The target is protein S100-A10: MPSQMEHAMETMMFTFHKFAGDKGYLTKEDLRVLTEKEFPGFLENQKDPLAVDKIMKDLDQCRDGKVGFQSFFSLIAGLTIACNDCFVVHMKQKGKK

The starting binder was a nanobody: QVQLVESGGGLVQAGGSLRLSCAASGITSLIIEEGWYRQAPGKERELVAGILSIGGSTYYADSVKGRFTISRDNAKNTVYLQMNSLKPEDTAVYYCAARSLLGREYDYWGQGTQVTVSS

This is the structural model for those sequences.
């Protein structure tokens, strides 16, 4: 049976391919749908009509309009690092109860 | 190029309030985390408050929790720090900072604004 970490890795891989389809990459439209479904509220909190364009600009280093799995993982890493900053502070404060 | 400009600092008596603003310009990358840090003379820079784009979560240093509130006005691309019940210990230069999607740490820092709380 896969460990919790192995399951998390499988979930990320399946999620990417669910939205990328047989072509194996995300377009801007695929990325928009993915972020809306998998990160609910993220785009709403941004309130920037160019948010997906900015994500594409950051991730599409080849400027071919395609986001591969490696670039998708960079999106996950960036979001996770930010969440971890908040998590660490809250954990220290809970430990002081 | 990206610039963060703080404003709203000044001299205030203990128990008073101030609101700091951090206006961002020239942003071409997605900013996913913003925060306020402060540095008093002879001390290291310390976290005051942070805010995340994802989920909108906020977090605060113990020393300011319950007195300070961080918020963001996305339409104005501005982050605020509302500081209430100020103490002399809050005297410091306050810096705003931002982290981009691909940044591994805070990429952008303002020049700072002085806050002085007199007894």
């Amino acid at each position: 049976m896969p460990s919790q970490m192995e399951h998390a890795m499988e979930t990320m891989m399946f999620t990417f391919h669910k939205f990328a389809g047989d072509k194996g990459y995300l377009t801007k439209e695929d990325l928009r749908v993915l972020t809306e479904k998998e990160f609910p509220g993220f785009l709403e909190n941004q309130k920037d009509p160019l948010a997906v364009d900015k994500i594409m600009k950051d991730l599409d280093q080849c400027r071919d309009g395609k986001v591969g799995f490696q670039s998708f993982f960079s999106l996950i890493a960036g979001l996770t690092i930010a969440c971890n900053d908040c998590f660490v502070v809250h954990m220290k404060q809970k430990g002081k109860k | 190029q990206v610039q963060l400009v703080e404003s709203g600092g000044g001299l205030v008596q203990a128990g008073g309030s101030l609101r700091l603003s951090c206006a961002a310009s020239g942003i071409t990358s997605l900013i996913i985390e913003e925060g306020w840090y402060r540095q008093a003379p002879g001390k290291e820079r310390e976290l005051v408050a942070g805010i995340l784009s994802i989920g909108g979560s906020t977090y605060y240093a113990d020393s300011v929790k319950g007195r300070f509130t961080i918020s963001r006005d996305n339409a104005k691309n501005t982050v605020y720090l509302q500081m209430n019940s100020l103490k002399p210990e809050d005297t410091a230069v306050y810096y705003c900072a931002a982290r981009s999607l691909l940044g591994r740490e805070y990429d952008y820092w303002g020049q700072g604004t002085q806050v002085t709380v007199s007894s």

The site was mostly helical. The target's Phe39, Phe42, Ile55, Leu75, Leu79, Ala82 and Cys83 offered nonpolar surface, with acidic Asp58 and Asp85 nearby. Residues are numbered sequentially along each chain, not by an antibody scheme. All structures and binding outcomes here were computed, and none was measured. Each step altered the template, the best design up to that point.

The first step, Ile54→Leu in CDR2, increased predicted affinity. Isoleucine lay against the target's Phe39 and Phe42, and leucine kept both while reaching Cys83. Branching farther from the backbone probably suited this hydrophobic patch. Leu54 entered the template.

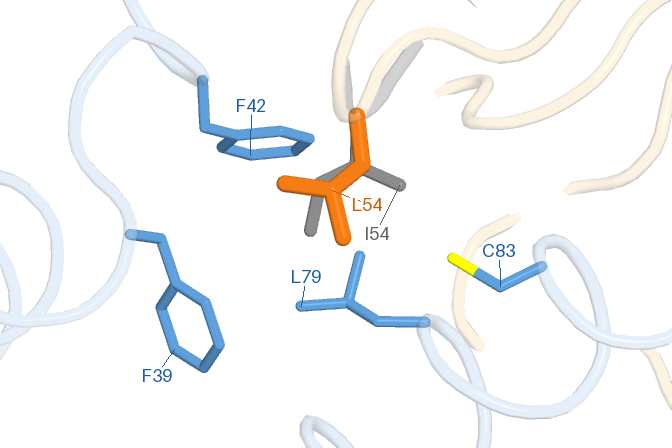
Ile54→Leu beside the target's Phe39, Phe42, Leu79 and Cys83, with the old side chain gray, the new one orange and target residues blue. Dashes in these pictures mark polar contacts in a single prediction; the description keeps to bonds found in a majority of the models.

With Leu30→Ser/Ile31→His in CDR1, computed binding went down sharply, and no reliable complex emerged. Leu30 had rested on the target's Phe42, Gln46, Ala51 and Ile55, while Ile31's backbone hydrogen-bonded to Gln46. A small, polar serine may have left that surface uncovered, though histidine could share the blame.

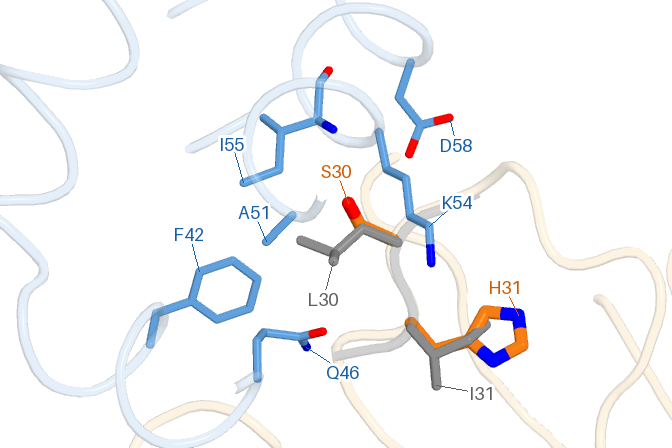
Leu30→Ser/Ile31→His near the target's Phe42, Gln46, Ile55 and Asp58.

Glu33→Tyr/Ser53→Gly, spanning CDR1 and CDR2, was predicted to be very harmful. Glu33 had touched the target's Ala82 and Asp85, and Ser53 had met Phe42 and hydrogen-bonded to Asn45 and Gln46. Tyrosine removed an acid from beside an acid, which might seem attractive, yet the pair could not be placed with confidence.

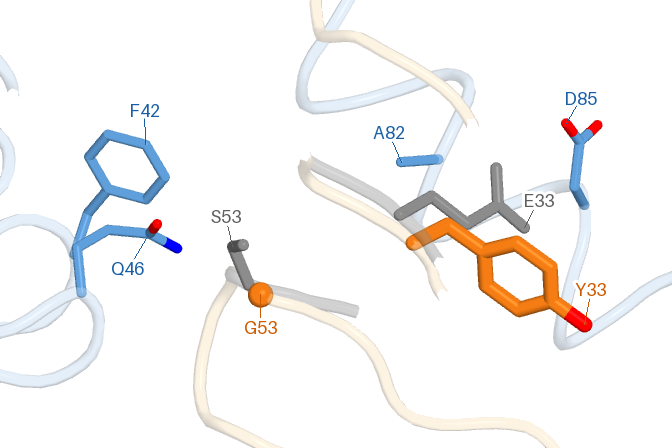
Glu33→Tyr/Ser53→Gly with the target's Phe42, Gln46, Ala82 and Asp85.

Ser29→Asp/Tyr59→Phe, in the same two loops, made predicted binding much weaker and left the pose uncertain. Ser29 had hydrogen-bonded to the target's Asp58, which an aspartate would probably repel. Tyr59, lying across the target's Asp85, Cys86 and Val89, lost only its hydroxyl, at an unknown cost.

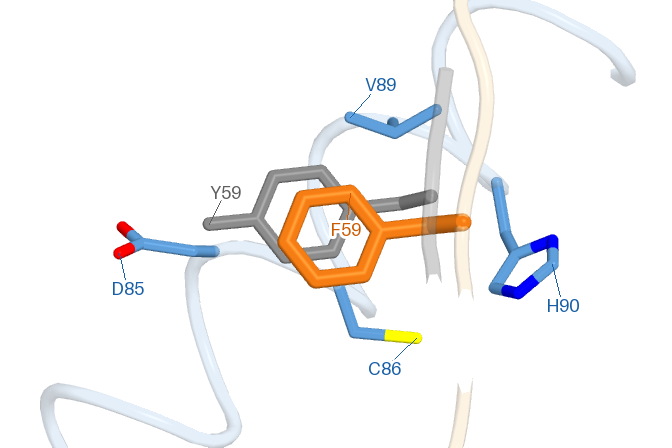
Tyr59→Phe beside the target's Asp85, Cys86, Val89 and His90.

Next, Ser29→Thr/Glu33→Val in CDR1 underperformed badly in silico, giving no dependable pose. Threonine retained a hydroxyl that could serve the target's Asp58, and valine removed the like charge near Asp85, so the old contacts do not explain the result.

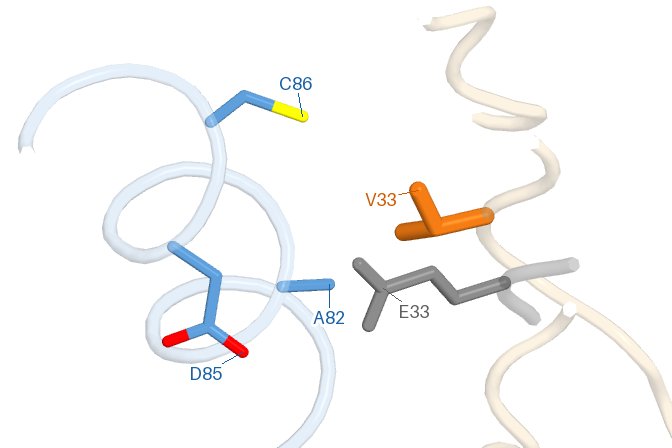
Glu33→Val near the target's Ala82, Asp85 and Cys86.

Computed binding went up with Leu52→Ile/Ser53→Met in CDR2. Ile52 stayed on the target's Ala82 and Cys83 but slipped off Cys86. Met53 kept Phe42 while giving up the hydrogen bonds to Asn45 and Gln46, and the binder's Leu54 gained the target's Leu79. Nonpolar packing may have outweighed the lost bonds. Both changes were kept.

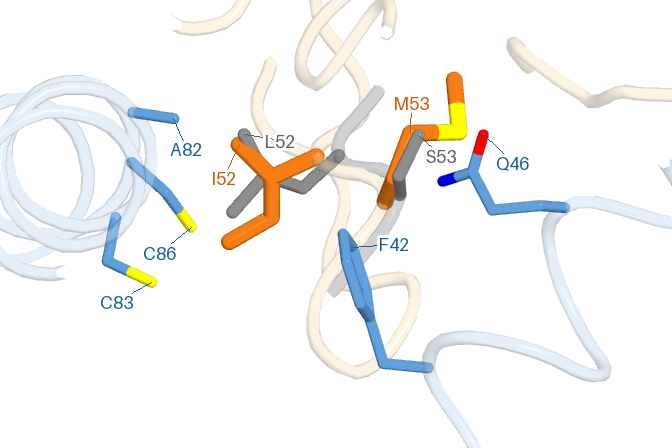
Leu52→Ile/Ser53→Met with the target's Phe42, Gln46, Ala82, Cys83 and Cys86.

Predicted affinity decreased greatly with Leu54→Tyr/Leu102→Ser, in CDR2 and CDR3. Tyr54 still met the target's Phe39 and Phe42 but lost Leu79 and Cys83, perhaps because a flat ring fitted less snugly. Ser102 only grazed the target's Asp58, where leucine had packed. Either loss could have mattered.

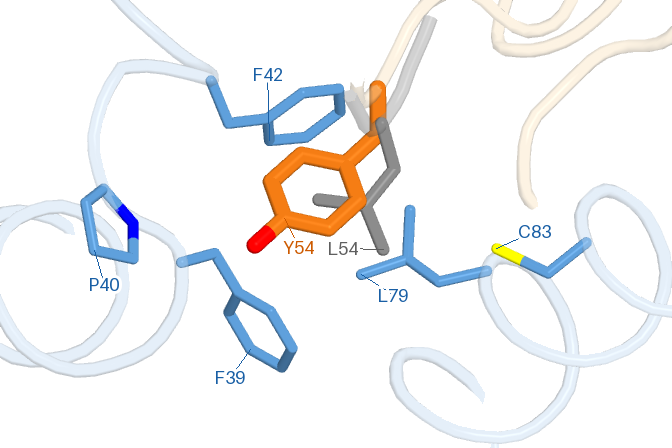
Leu54→Tyr among the target's Phe39, Phe42, Leu79 and Cys83.

Leu30→Ser/Arg99→Ile, in CDR1 and CDR3, was predicted to do great harm, and the binder found no convincing position. Serine again replaced the leucine covering the target's Phe42 and Ile55, while isoleucine could not reproduce Arg99's salt bridge to the target's Asp85.

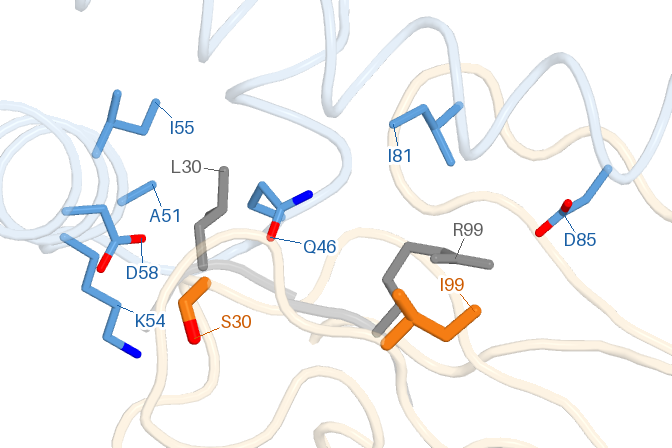
Leu30→Ser/Arg99→Ile laid onto the earlier design's pose, near the target's Ile55, Asp58, Ile81 and Asp85.

For Glu33→Ala/Leu54→Ile, predicted binding was far weaker, with no trustworthy pose. Isoleucine undid the first step's gain by the target's Phe39, Phe42 and Cys83. The starting design had tolerated Ile54, however, which casts suspicion on removing Glu33 from beside the target's Ala82 and Asp85.

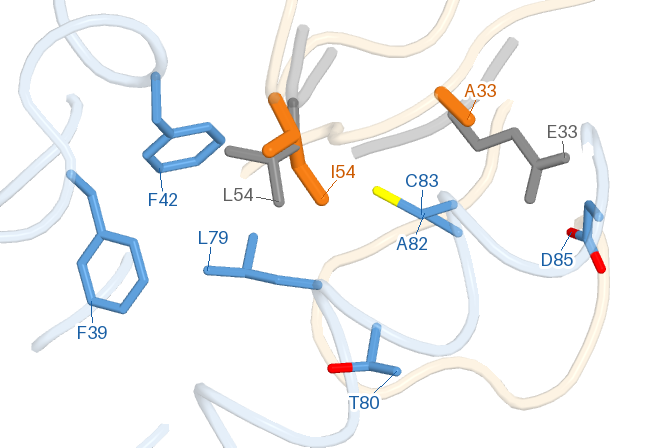
Glu33→Ala/Leu54→Ile with the target's Phe39, Phe42, Ala82, Cys83 and Asp85.

Ile32→Thr/Tyr106→Phe, in CDR1 and CDR3, outperformed the template in silico. Ile32 had pressed on the target's Gly78, Leu79 and Ala82, which threonine merely brushed. Residue 106 hardly reached the target's Asp85 before or after. The binder's Leu101 gained the target's Asp58 and Gly78, while Leu30 lost Gln46 and Ala51. The smaller threonine may have let CDR3 settle closer, but the contacts give no clear explanation. Both changes were carried forward.

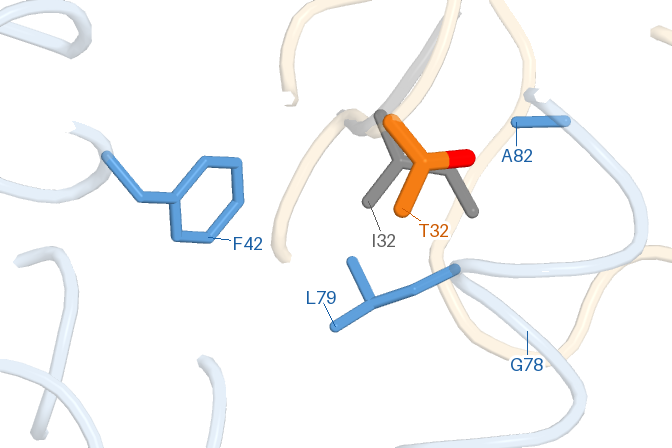
Ile32→Thr beside the target's Phe42, Gly78, Leu79 and Ala82.

Ile52→Leu/Leu54→Ile restored two original CDR2 residues, and computed binding went down. Both versions of residue 52 touched the target's Ala82, Cys83 and Cys86, a contact Ile52 had by then regained. Ile54 held the target's Phe42 and Leu79 but lost Phe39 and Cys83, making it the likelier cause, in line with the first step.

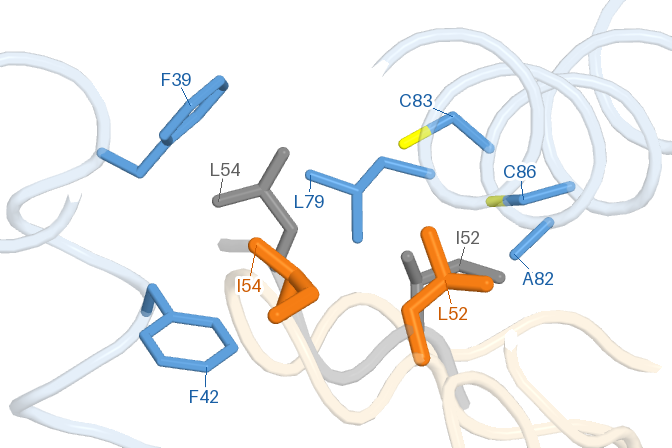
Ile52→Leu/Leu54→Ile with the target's Phe39, Phe42, Leu79, Ala82, Cys83 and Cys86.

Thr28→Met/Ser57→Lys, in CDR1 and CDR2, decreased predicted affinity steeply and left the complex unresolved. Methionine lacked the hydroxyl suited to Thr28's hydrogen bond with the target's Lys57. Lysine added bulk and charge where serine had only skimmed the target's Cys86.

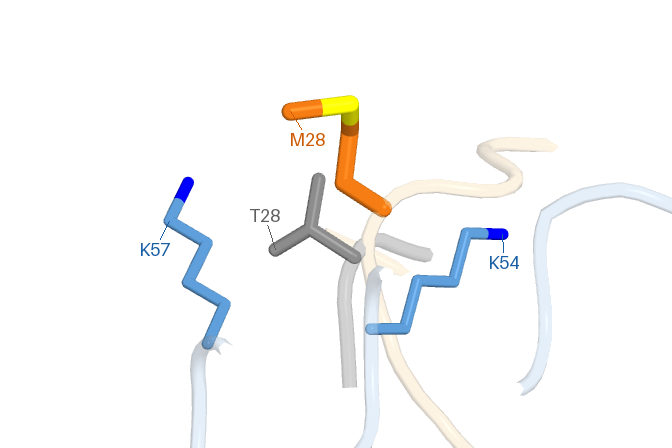
Thr28→Met near the target's Lys54 and Lys57.

Glu33→Arg/Tyr59→Trp fared far worse than the template in silico. Arginine might have paired with the target's Asp85, and tryptophan might have covered more of Cys86 and Val89, but no credible pose formed. Complementary charge was not enough in this combination.

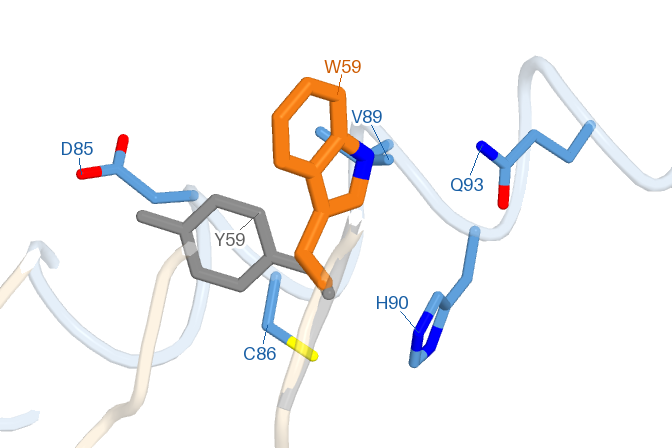
Tyr59→Trp laid onto the earlier design's pose, by the target's Asp85, Cys86, Val89 and His90.

After Thr32→Leu/Ile52→Trp, predicted binding was much weaker and the binder's placement was doubtful. Thr32 had sat lightly by the target's Gly78, Leu79 and Ala82, and Ile52 on Ala82, Cys83 and Cys86. Enlarging both side chains around Ala82 may have crowded the helix.

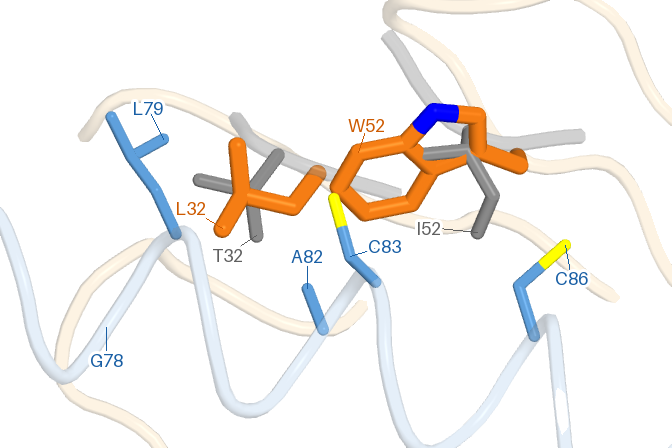
Thr32→Leu/Ile52→Trp with the target's Gly78, Leu79, Ala82, Cys83 and Cys86.

Leu30→Phe/Gly55→Trp, in CDR1 and CDR2, was predicted to be helpful. Phe30 kept leucine's contacts with the target's Phe42 and Ile55 and its backbone hydrogen bond to Asp58, adding Gln46 and Lys54. Trp55 reached the target's Cys83, where glycine had made no lasting contact. The rings probably buried more surface, offsetting a lost backbone bond from the binder's Ile27 to the target's Lys54. Both joined the template.

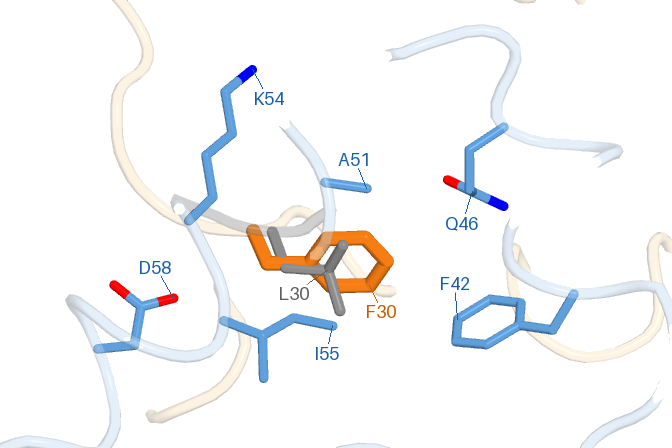
Leu30→Phe among the target's Phe42, Gln46, Lys54, Ile55 and Asp58.

Ile27→Tyr/Leu101→Arg, in CDR1 and CDR3, lowered predicted affinity. Tyr27 lost isoleucine's faint contact with the target's Lys54. Arg101 kept the target's Leu59 and Leu75, left Gly78, and gained a salt bridge to Asp58 and a hydrogen bond to Ser74. Meanwhile the binder's Phe30 shifted from the target's Phe42 and Gln46 toward Asp58 and Leu75, and Thr28 lost its bond to Lys57. The new polar contacts apparently did not repay this rearrangement.

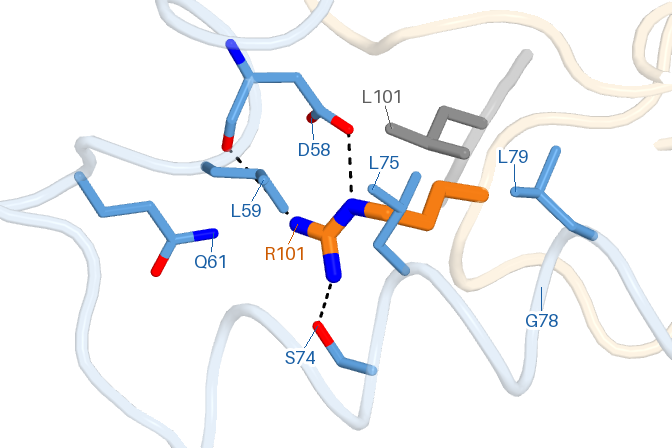
Leu101→Arg near the target's Asp58, Leu59, Ser74, Leu75 and Gly78.

With Ser29→Gln/Tyr59→Ile, computed binding went down a long way. Gln29 touched the target's Asp58 without serine's hydrogen bond, while Ile59 kept tyrosine's partners, Asp85, Cys86 and Val89. Despite some new contacts in CDR2, the binder's Thr28, Thr58 and Asn74 lost hydrogen bonds to the target's Lys57, His90 and Asn45, respectively, suggesting a widespread loosening.

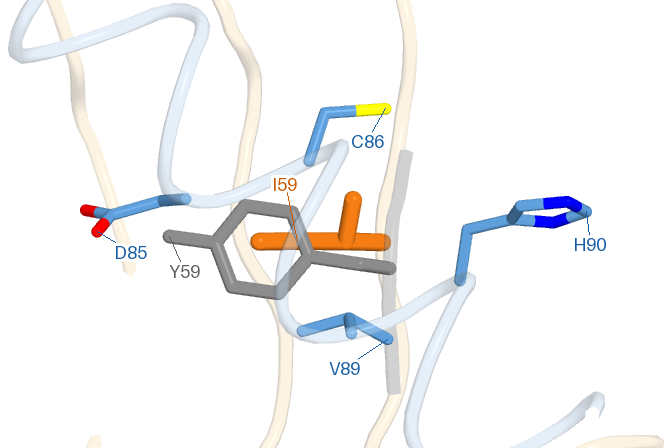
Tyr59→Ile beside the target's Asp85, Cys86, Val89 and His90.

The best design carried Leu30→Phe/Ile32→Thr/Leu52→Ile/Ser53→Met/Ile54→Leu/Gly55→Trp/Tyr106→Phe. It had a confidently modelled interface and far stronger predicted binding than the start.

Its sequence was: QVQLVESGGGLVQAGGSLRLSCAASGITSFITEEGWYRQAPGKERELVAGIIMLWGSTYYADSVKGRFTISRDNAKNTVYLQMNSLKPEDTAVYYCAARSLLGREFDYWGQGTQVTVSS

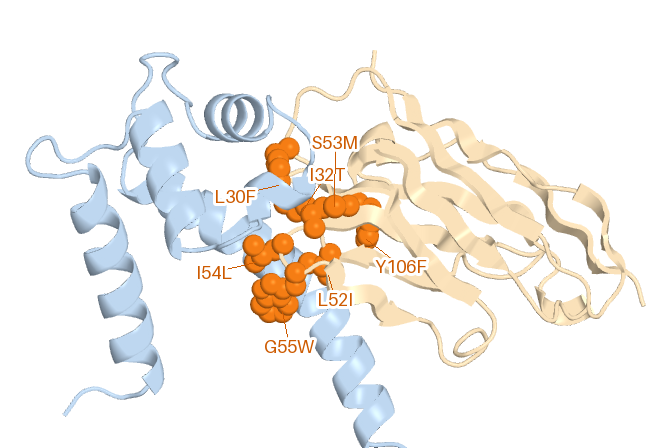
The whole final complex, with the target pale blue, the binder pale orange and side chains that differ from the start as orange spheres.

The predictions favor a binder that covers this target's nonpolar surface with well-fitted side chains. That means a large hydrophobic residue at binder position 30 against the target's Phe42 and Ile55, leucine at 54 against Phe39, Phe42 and Cys83, an aliphatic residue at 52 on Ala82, and leucine at 101 against Leu59 and Leu75. Thr32, Met53, Trp55 and Phe106 also belonged to favored pairs, but only Leu54 showed its benefit alone.

Around that core, the predictions favor keeping the binder's Thr28 and Ser29 hydrogen-bonded to the target's Lys57 and Asp58, Arg99 paired with Asp85, and Tyr59 across Cys86 and Val89. Framework contacts persisted too, including the binder's Asp62 with the target's Gln93 and Lys96. The things to avoid are serine at 30, added bulk at both 32 and 52, and replacing Ser29, Glu33 or Tyr59. Those warnings all rest on paired changes, but every design lacking Glu33 lost its modelled pose, however awkward that acid looked beside the target's Asp85.